# A nanobody against a UDP-glucose/GDP-mannose dehydrogenase domain

The surface covered by the nanobody comprised two helices, a largely hydrophobic loop and the start of a strand. It belonged to a UDP-glucose/GDP-mannose dehydrogenase C-terminal domain-containing protein from Pseudomonadota. All structures and effects reported here were computed by structure prediction, not measured.

Target sequence: MGQYVADRVARAMMKRGFPVVGSRILVLGLTFKENCPDIRNSKVVDVINALRDYNAIVDVHDPLADPDETKSEYGFSPAQSLPDTSNYEAIVVAVAHREYLDLGAQRLRALGKDGAVLFDVKAVFPKSDSDGRL

Starting nanobody: QVQLVESGGGLVQAGGSLRLSCAASGYTGDLLAVGWFRQAPGKEREGVAAMVVKKDKTLYADSVKGRFTISRDKGKNTVYLQMDSLKPEDTATYYCAATFLKEGGEPYQQWGQGTQVTVSS

Structure prediction before any mutation:
Amino acid sequence: MGQYVADRVARAMMKRGFPVVGSRILVLGLTFKENCPDIRNSKVVDVINALRDYNAIVDVHDPLADPDETKSEYGFSPAQSLPDTSNYEAIVVAVAHREYLDLGAQRLRALGKDGAVLFDVKAVFPKSDSDGRL
Amino acid sequence: QVQLVESGGGLVQAGGSLRLSCAASGYTGDLLAVGWFRQAPGKEREGVAAMVVKKDKTLYADSVKGRFTISRDKGKNTVYLQMDSLKPEDTATYYCAATFLKEGGEPYQQWGQGTQVTVSS
């Protein structure tokens, strides 16, 4: 699952002319499921690790995931606020928190560069609004 | 400063083959990954092939899968793109890009200046 998602994201990035290696990828959501602060047994960590195996620079955002608990469990802390930069080559919606649904696909794409990949793991946006989904 | 130099481009008839090389010179740290990209006139740059060195993992664009092969010379910072069964739509400027890691540093990326491949029908 995690490797499959990472491979799909990497292929979509290549189609957009982005080098996968050294590219910046923003993963939205870390918790076990949407709208829940539980980070135990998160399958998103498998996605994150698989993307890092491509030597991409992976930033993680989840306002519901406690930074100290995440650091203790997985060795990194998710950002609590969305970045104010537009320098990502890919945005991966890994957990469908209401915050992300309320922003909508267009606002989420704006977190990335022109032409950035938007990958909708949970298929919660209209199919035409993303560059890949499960 | 690291420089990537592509070579091996040229004019070839459809159905023919070319082998592109990408050689690194200057400072080259550990090679993490390499990719080949191309840009045809009037089109956006697209990824053609990529390799993650330590995982020996490769990816190819659907349009070239089965015809192109990315490889590297182990022990050297030289990467190849073998292009077989070439088609006129493969005509483009081909670029290599590589990501290096300095000891204790962050990854950094370099691009070559490109080499022209022209496939006549």

Residues were numbered sequentially along each chain, without an antibody numbering scheme. On the target, one helix carried Gln3, Asp7, Ala10, Arg11, Met14 and Lys15, and the loop ran from Gly17 to Gly22. The other helix ended in Asp53 and Tyr54, followed by Asn55 and the strand residue Ile57. Each design was made from, and compared with, the best so far, called the parent sequence. All substitutions were in the binder.

## The hydrophobic loop and the Met14 helix

The first design combined Ala50Ile in CDR2 with Pro107Tyr in CDR3. The starting nanobody had no reliable pose, so neither old residue had assignable contacts. The pair was predicted to improve binding greatly and became the parent sequence. Ile50 lay against target Met14 and Val20, and Tyr107 against target Gly22 and Ile57. Covering these nonpolar patches probably anchored the nanobody, although the two contributions could not be separated.

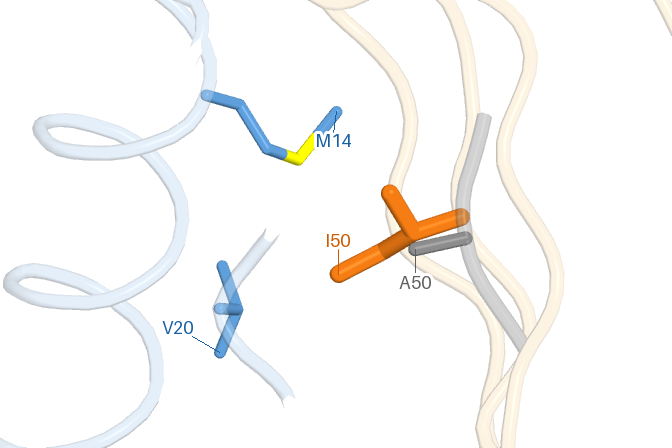
Ala50Ile beside target Met14 and Val20, with the old side chain gray, the new one orange and target residues blue, as in all close-ups. Only one of the repeated predictions is pictured each time, with dashes for its possible hydrogen bonds; a bond that most other predictions lack is treated as absent in the text.

Leu59Asn in CDR2 came with Thr99Ile in CDR3. Leu59 had rested on target Asp7, Ala10, Arg11, Met14 and Tyr54, and Thr99 on target Val21. This design was predicted to impair binding severely and was dropped. Asn59 hydrogen-bonded to the target's Arg11, Tyr54 and Asp7 backbone, while Ile99 added contact with target Pro19. The new bonds may not have repaid the cost of burying an amide, or Ile99 may have fitted poorly.

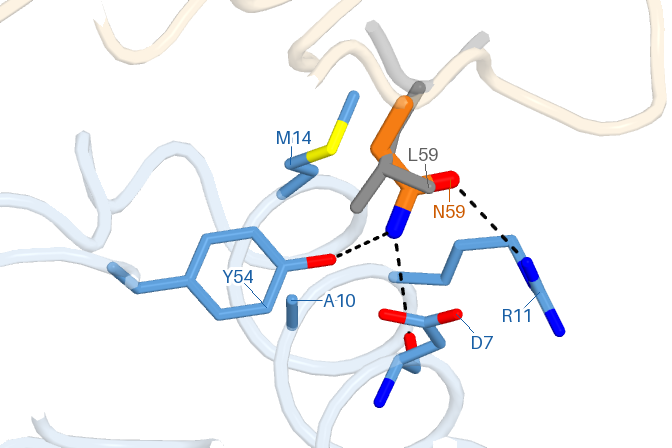
Leu59Asn with target Asp7, Ala10, Arg11, Met14 and Tyr54.

Leu59Met changed the same helix contact, alongside Leu32Phe in CDR1, where leucine had only grazed target Val21 and Asn55. Together they were predicted to impair binding greatly, and the parent sequence stayed. No dependable pose emerged, leaving no contacts to explain the loss.

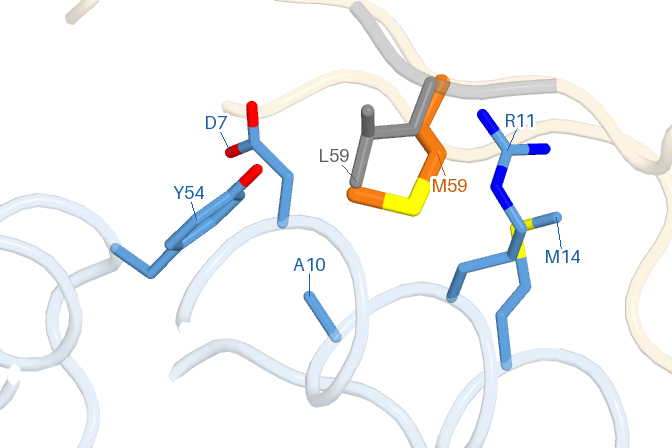
Leu59Met with target Asp7, Ala10, Arg11, Met14 and Tyr54.

## CDR1 and CDR2 around target Val21, Tyr54 and Asn55

Ala33Gly in CDR1 removed a methyl group that had pressed on target Val21, and Lys54Gln in CDR2 replaced a residue with no consistent target contact. The design was predicted to improve binding, and both substitutions were carried forward. Gly33 only brushed Val21, and Gln54 still lacked a stable partner. Elsewhere, the backbones of binder Leu32 and Tyr60 gained hydrogen bonds to target Asn55 and Arg11, respectively, and binder Val52 settled against Asn55. Removing the methyl may have let the nanobody sit closer, though an indirect effect of Gln54 remained possible.

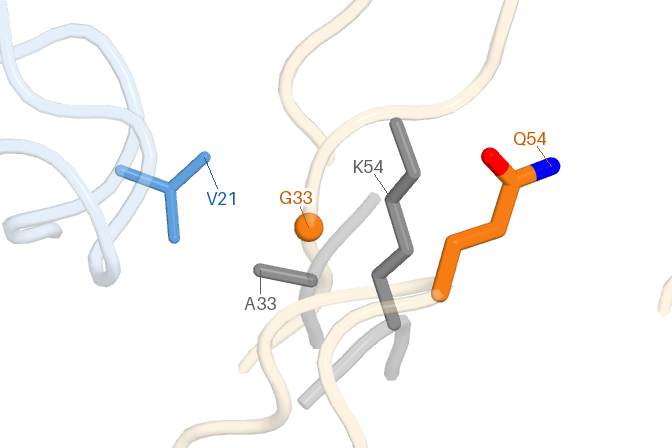
Ala33Gly and Lys54Gln, shown with target Val21.

Lys57Thr and Leu59Ser shortened two CDR2 side chains. Lys57 had lain on target Asp53 and Tyr54, and Leu59 on target Ala10, Arg11, Met14 and Tyr54. Predicted binding was essentially unchanged, and the parent sequence was kept. Thr57 lost steady contact and Ser59 scarcely reached the helix, but binder Gln54 gained a hydrogen bond to target Asn55 and binder Lys55 met target Asp53. These gains may have offset the losses. Either way, a large hydrophobic residue at 59 was not indispensable here.

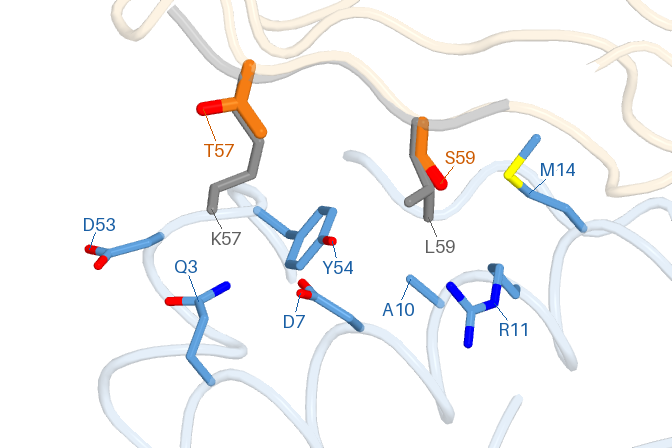
Leu59Ser and Lys57Thr with target Arg11, Met14, Asp53 and Tyr54.

Val52His in CDR2 was paired with Tyr107Thr. Val52 had contacted target Tyr54 and Asn55, while Tyr107 had covered target Gly22 and Ile57. The pair was predicted to impair binding sharply and was discarded. His52 hydrogen-bonded to the target's Asn55 and Asp53 backbone, but Thr107 hardly reached its patch. Binder Leu32 also lost its bond to Asn55, and binder Ile50 its contact with target Tyr54. The imidazole may have displaced its neighbours, while threonine was probably too short to replace the ring.

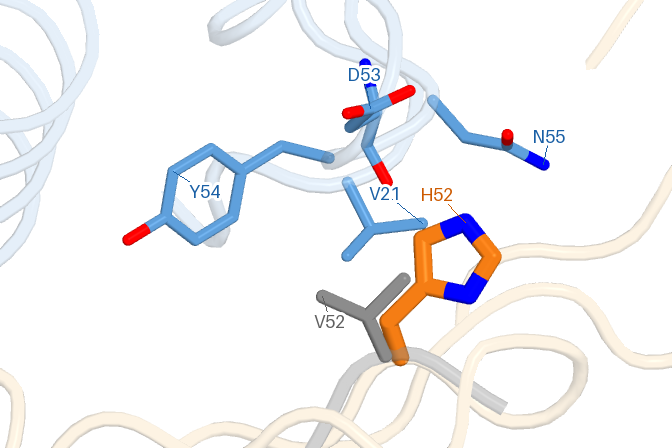
Val52His with target Val21, Asp53, Tyr54 and Asn55.

## The patch around target Met14 and Val20

Ile50Asp and Leu59Ile altered both CDR2 residues lying on target Met14 and Tyr54, of which Ile50 also touched target Val20. They were predicted to impair binding and were not retained. Ile59 kept the leucine's partners, whereas Asp50 lost Tyr54 and hydrogen-bonded to the Val20 backbone. Binder Tyr60 lost its bond to target Arg11. A carboxylate in this nonpolar patch was the likelier liability, since it would have to shed its water.

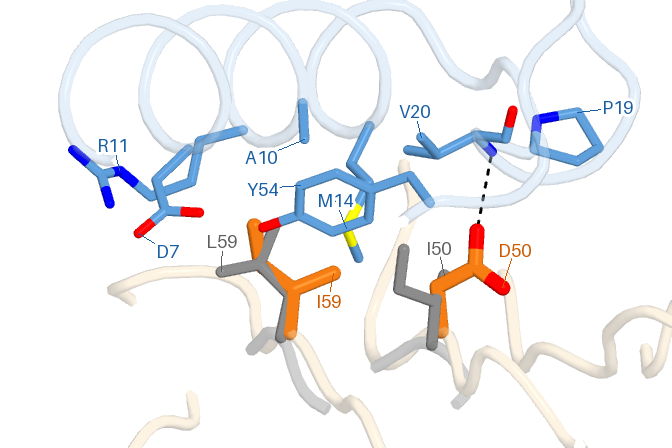
Leu59Ile and Ile50Asp with target Arg11, Met14, Val20 and Tyr54.

Gly33Met changed the residue just touching target Val21, and Leu59Trp the one spanning target Ala10, Arg11, Met14 and Tyr54. The combination was predicted to impair binding heavily and was set aside. It gave no credible pose. Crowding at either site was plausible, but no contacts were available to confirm it.

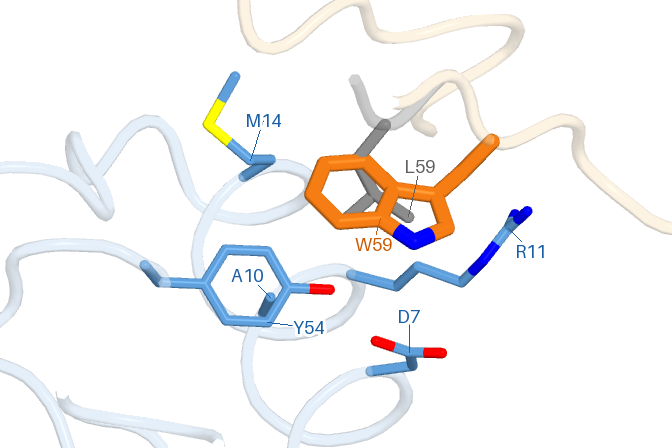
Leu59Trp with target Asp7, Ala10, Arg11, Met14 and Tyr54.

## Target Asn55, Pro19 and Val21

Leu32Glu came with Gln109Thr in CDR3. Leu32 had bonded to target Asn55 through its backbone, while Gln109 had leaned on target Pro19 and hydrogen-bonded to the target's Val21 backbone. This design was predicted to improve binding and became the parent sequence. Glu32 kept the backbone bond and added a side-chain bond to Asn55, and binder Lys55 engaged target Asp53 and Asn55. Thr109 kept only the Pro19 contact. The richer polar network around Asn55 probably helped, although neither substitution was tested alone.

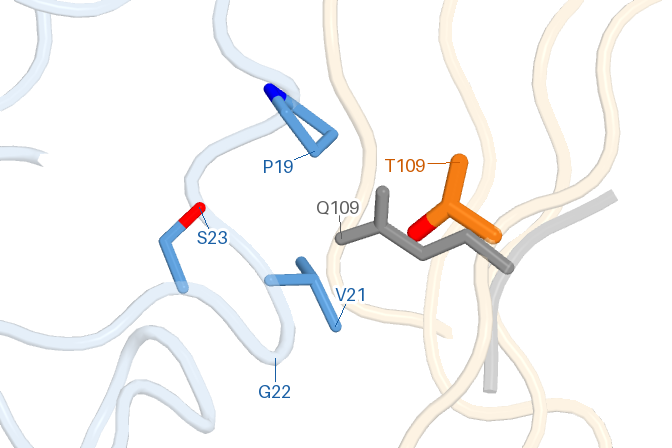
Gln109Thr with target Pro19, Val21, Gly22 and Ser23.

Met51Leu in CDR2 and Thr99Val involved two residues near target Val21, which Met51 had skimmed and Thr99 had rested on. Neither a gain nor a loss of binding was predicted, so the parent sequence stood. Leu51 made no lasting contact. Val99 reached target Pro19 as binder Thr109 left it, suggesting an even exchange between neighbours.

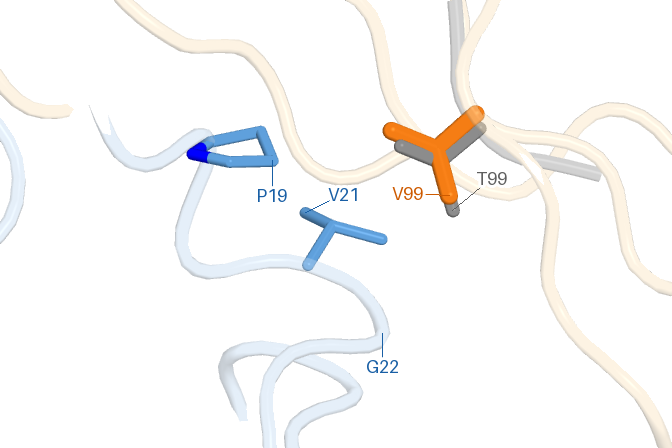
Thr99Val with target Pro19, Val21 and Gly22.

Gly33Arg, at the glancing contact with target Val21, was combined with Ile50Ala, where isoleucine had covered target Met14, Val20 and Tyr54. The design was predicted to impair binding drastically and was rejected. No pose could be assigned with confidence. A long, charged side chain in a narrow space and the loss of a hydrophobic anchor were both possible causes.

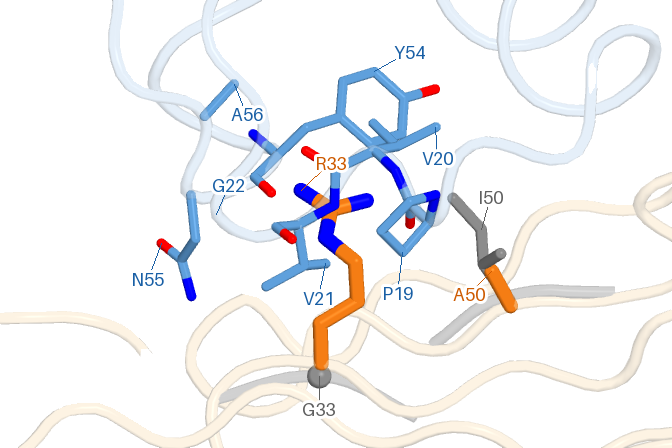
Gly33Arg and Ile50Ala laid onto the parent's pose, with target Val20, Val21, Tyr54 and Asn55.

Gly33Leu and Leu59Met revisited the positions facing target Val21 and the Met14 helix. These too were predicted to impair binding greatly, and neither was kept. Leu33 pressed on Val21, and Met59 retained the leucine's partners and added target Asp7. However, the Glu32 backbone and Val52 of the binder lost target Asn55, and binder Ile50 lost target Tyr54. Leu33 may have wedged the surfaces apart, consistent with the other large residues tried there, though Met59 had also appeared in an earlier predicted loss.

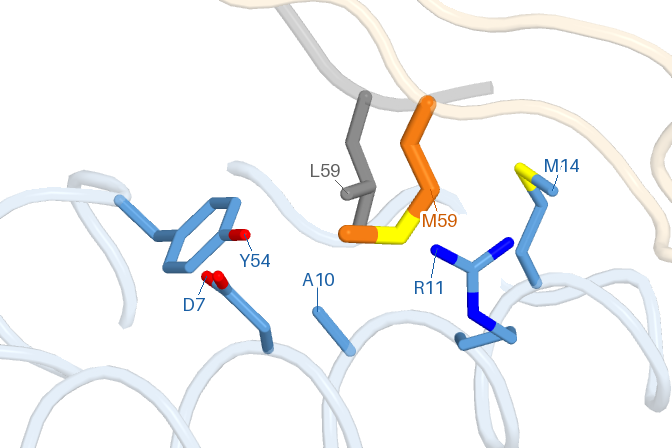
Leu59Met with target Asp7, Ala10, Arg11, Met14 and Tyr54.

## The rim at target Asp53, Tyr54 and Ile57

Lys57Leu replaced a binder residue lying on target Tyr54, and Tyr107Phe removed the hydroxyl from the ring on target Gly22 and Ile57. Binding was predicted to stay about the same, and the parent sequence remained. Leu57 touched target Asp53 as well as Tyr54, and Phe107 kept the tyrosine's partners. Neither the lysine's charge nor the hydroxyl appeared necessary.

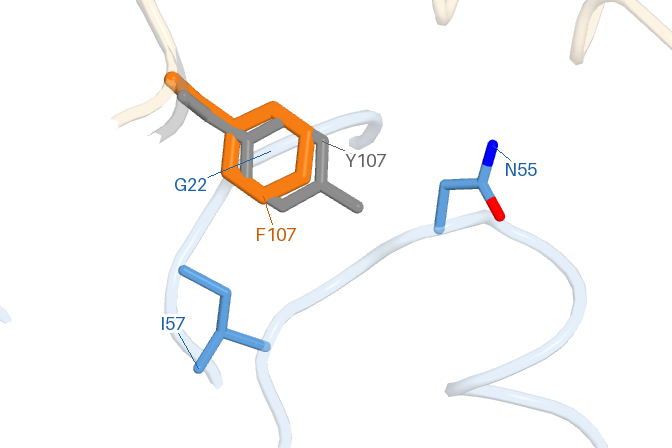
Tyr107Phe with target Gly22, Asn55 and Ile57.

Lys57Ile changed the same contact with target Tyr54, together with Phe100Tyr at a CDR3 position without a steady target partner. The pair left predicted binding much as it was and was not adopted. The binder's new Ile57 lay on target Asp53 and Tyr54, much as leucine had, while Tyr100 remained unengaged.

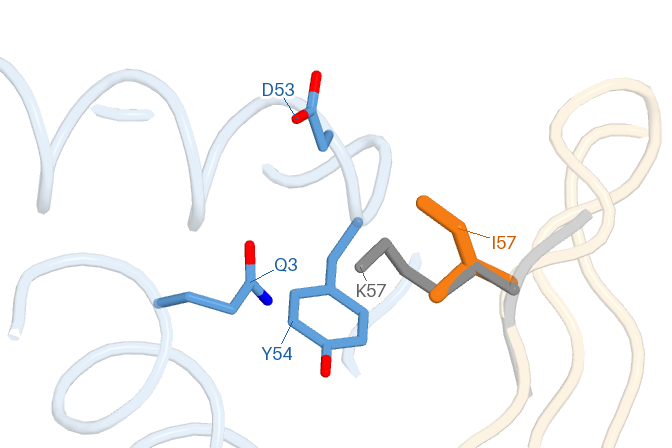
Lys57Ile with target Gln3, Asp53 and Tyr54.

Val52Thr, at the contact with target Tyr54 and Asn55, accompanied Tyr107Lys, at the contact with target Gly22 and Ile57. No appreciable change in binding was predicted, and the parent sequence was retained. Both new residues kept those partners, and Lys107 added a hydrogen bond to the Asn55 backbone, though binder Glu32 and Lys55 lost side-chain bonds to Asn55. Threonine probably fitted because it resembles valine in shape, while lysine's long chain could stand in for the ring.

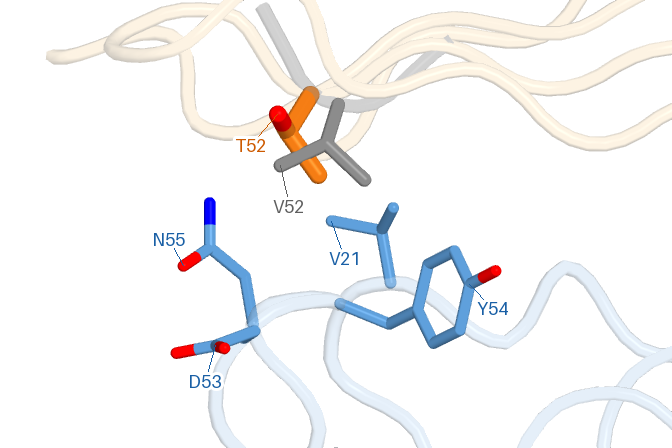
Val52Thr with target Val21, Asp53, Tyr54 and Asn55.

Lys57Glu reversed the charge of the residue on target Tyr54, and Thr109Met lengthened the one on target Pro19. They were predicted to impair binding severely and were dropped. Met109 stayed on Pro19, but Glu57 made only a faint contact with target Asp53. The binder's Glu32 backbone and Val52 lost target Asn55, and its Ile50 lost Tyr54. Since uncharged residues had been tolerated at 57, repulsion from Asp53 was a reasonable explanation, although Met109 could have contributed.

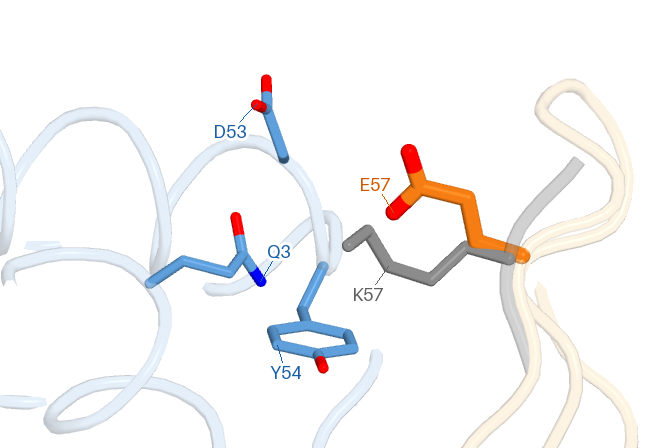
Lys57Glu with target Gln3, Asp53 and Tyr54.

## The helix at target Asp7 and Arg11

Met51Ile was paired with Leu59Arg. Met51 had grazed target Val21, and Leu59 had covered target Ala10, Arg11, Met14 and Tyr54. The design was predicted to impair binding and was not carried forward. Ile51 made no steady contact. Arg59 formed a salt bridge with target Asp7 and a hydrogen bond to Tyr54, but left Ala10, Arg11 and Met14. Binder Glu46 lost target Lys15, and binder Tyr60 its bond to Arg11. The salt bridge may have come at the cost of the framework's fit along the helix.

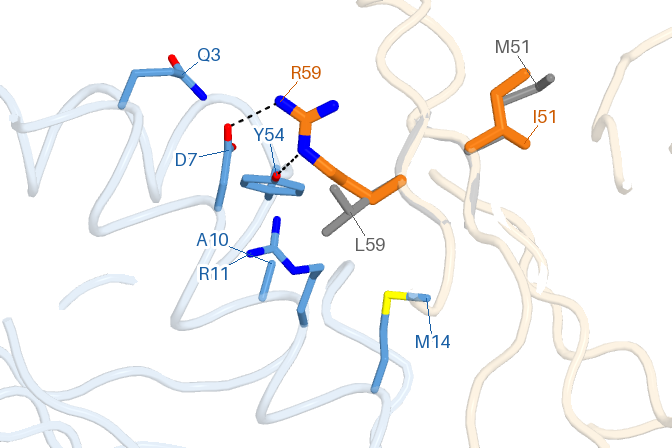
Leu59Arg and Met51Ile with target Asp7, Arg11, Met14 and Tyr54.

## What this target wants from a binder

The best design carried Leu32Glu, Ala33Gly, Ala50Ile, Lys54Gln, Pro107Tyr and Gln109Thr. It had a confidently modelled interface and was predicted to improve binding greatly over the starting nanobody.

Final sequence: QVQLVESGGGLVQAGGSLRLSCAASGYTGDLEGVGWFRQAPGKEREGVAIMVVQKDKTLYADSVKGRFTISRDKGKNTVYLQMDSLKPEDTATYYCAATFLKEGGEYYTQWGQGTQVTVSS

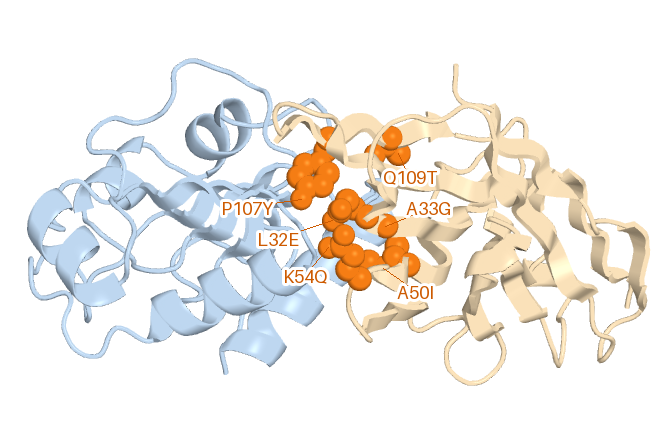
The final complex, with the target pale blue, the binder pale orange and side chains that differ from the start as orange spheres.

Because substitutions came in pairs, preferences at single positions remained inferences. The predictions favored a hydrophobic centre, with binder Ile50 on target Met14, Val20 and Tyr54, and a compact valine or threonine at binder position 52. On target Gly22 and Ile57, they favored a side chain with reach at 107: tyrosine, phenylalanine or lysine. Small residues at 99 and 109 suited target Val21 and Pro19. Nothing tried at 59 surpassed leucine, although serine was tolerated.

Around this centre, the predictions favored glycine at binder position 33 and polar contacts with target Asn55 and Asp53, supplied by binder Glu32 and Lys55. The unaltered framework also took part: Phe37 lay on target Gly17, Phe18 and Pro19, the Gly47 backbone bonded to that of target Met14, and Asp62 formed a salt bridge with target Arg11.

The predictions argued against bulk at binder positions 33 and 52, short or acidic residues at 50, a short residue at 107, and a negative charge at 57 beside target Asp53. They favored new hydrogen bonds and salt bridges only where the surrounding fit was preserved.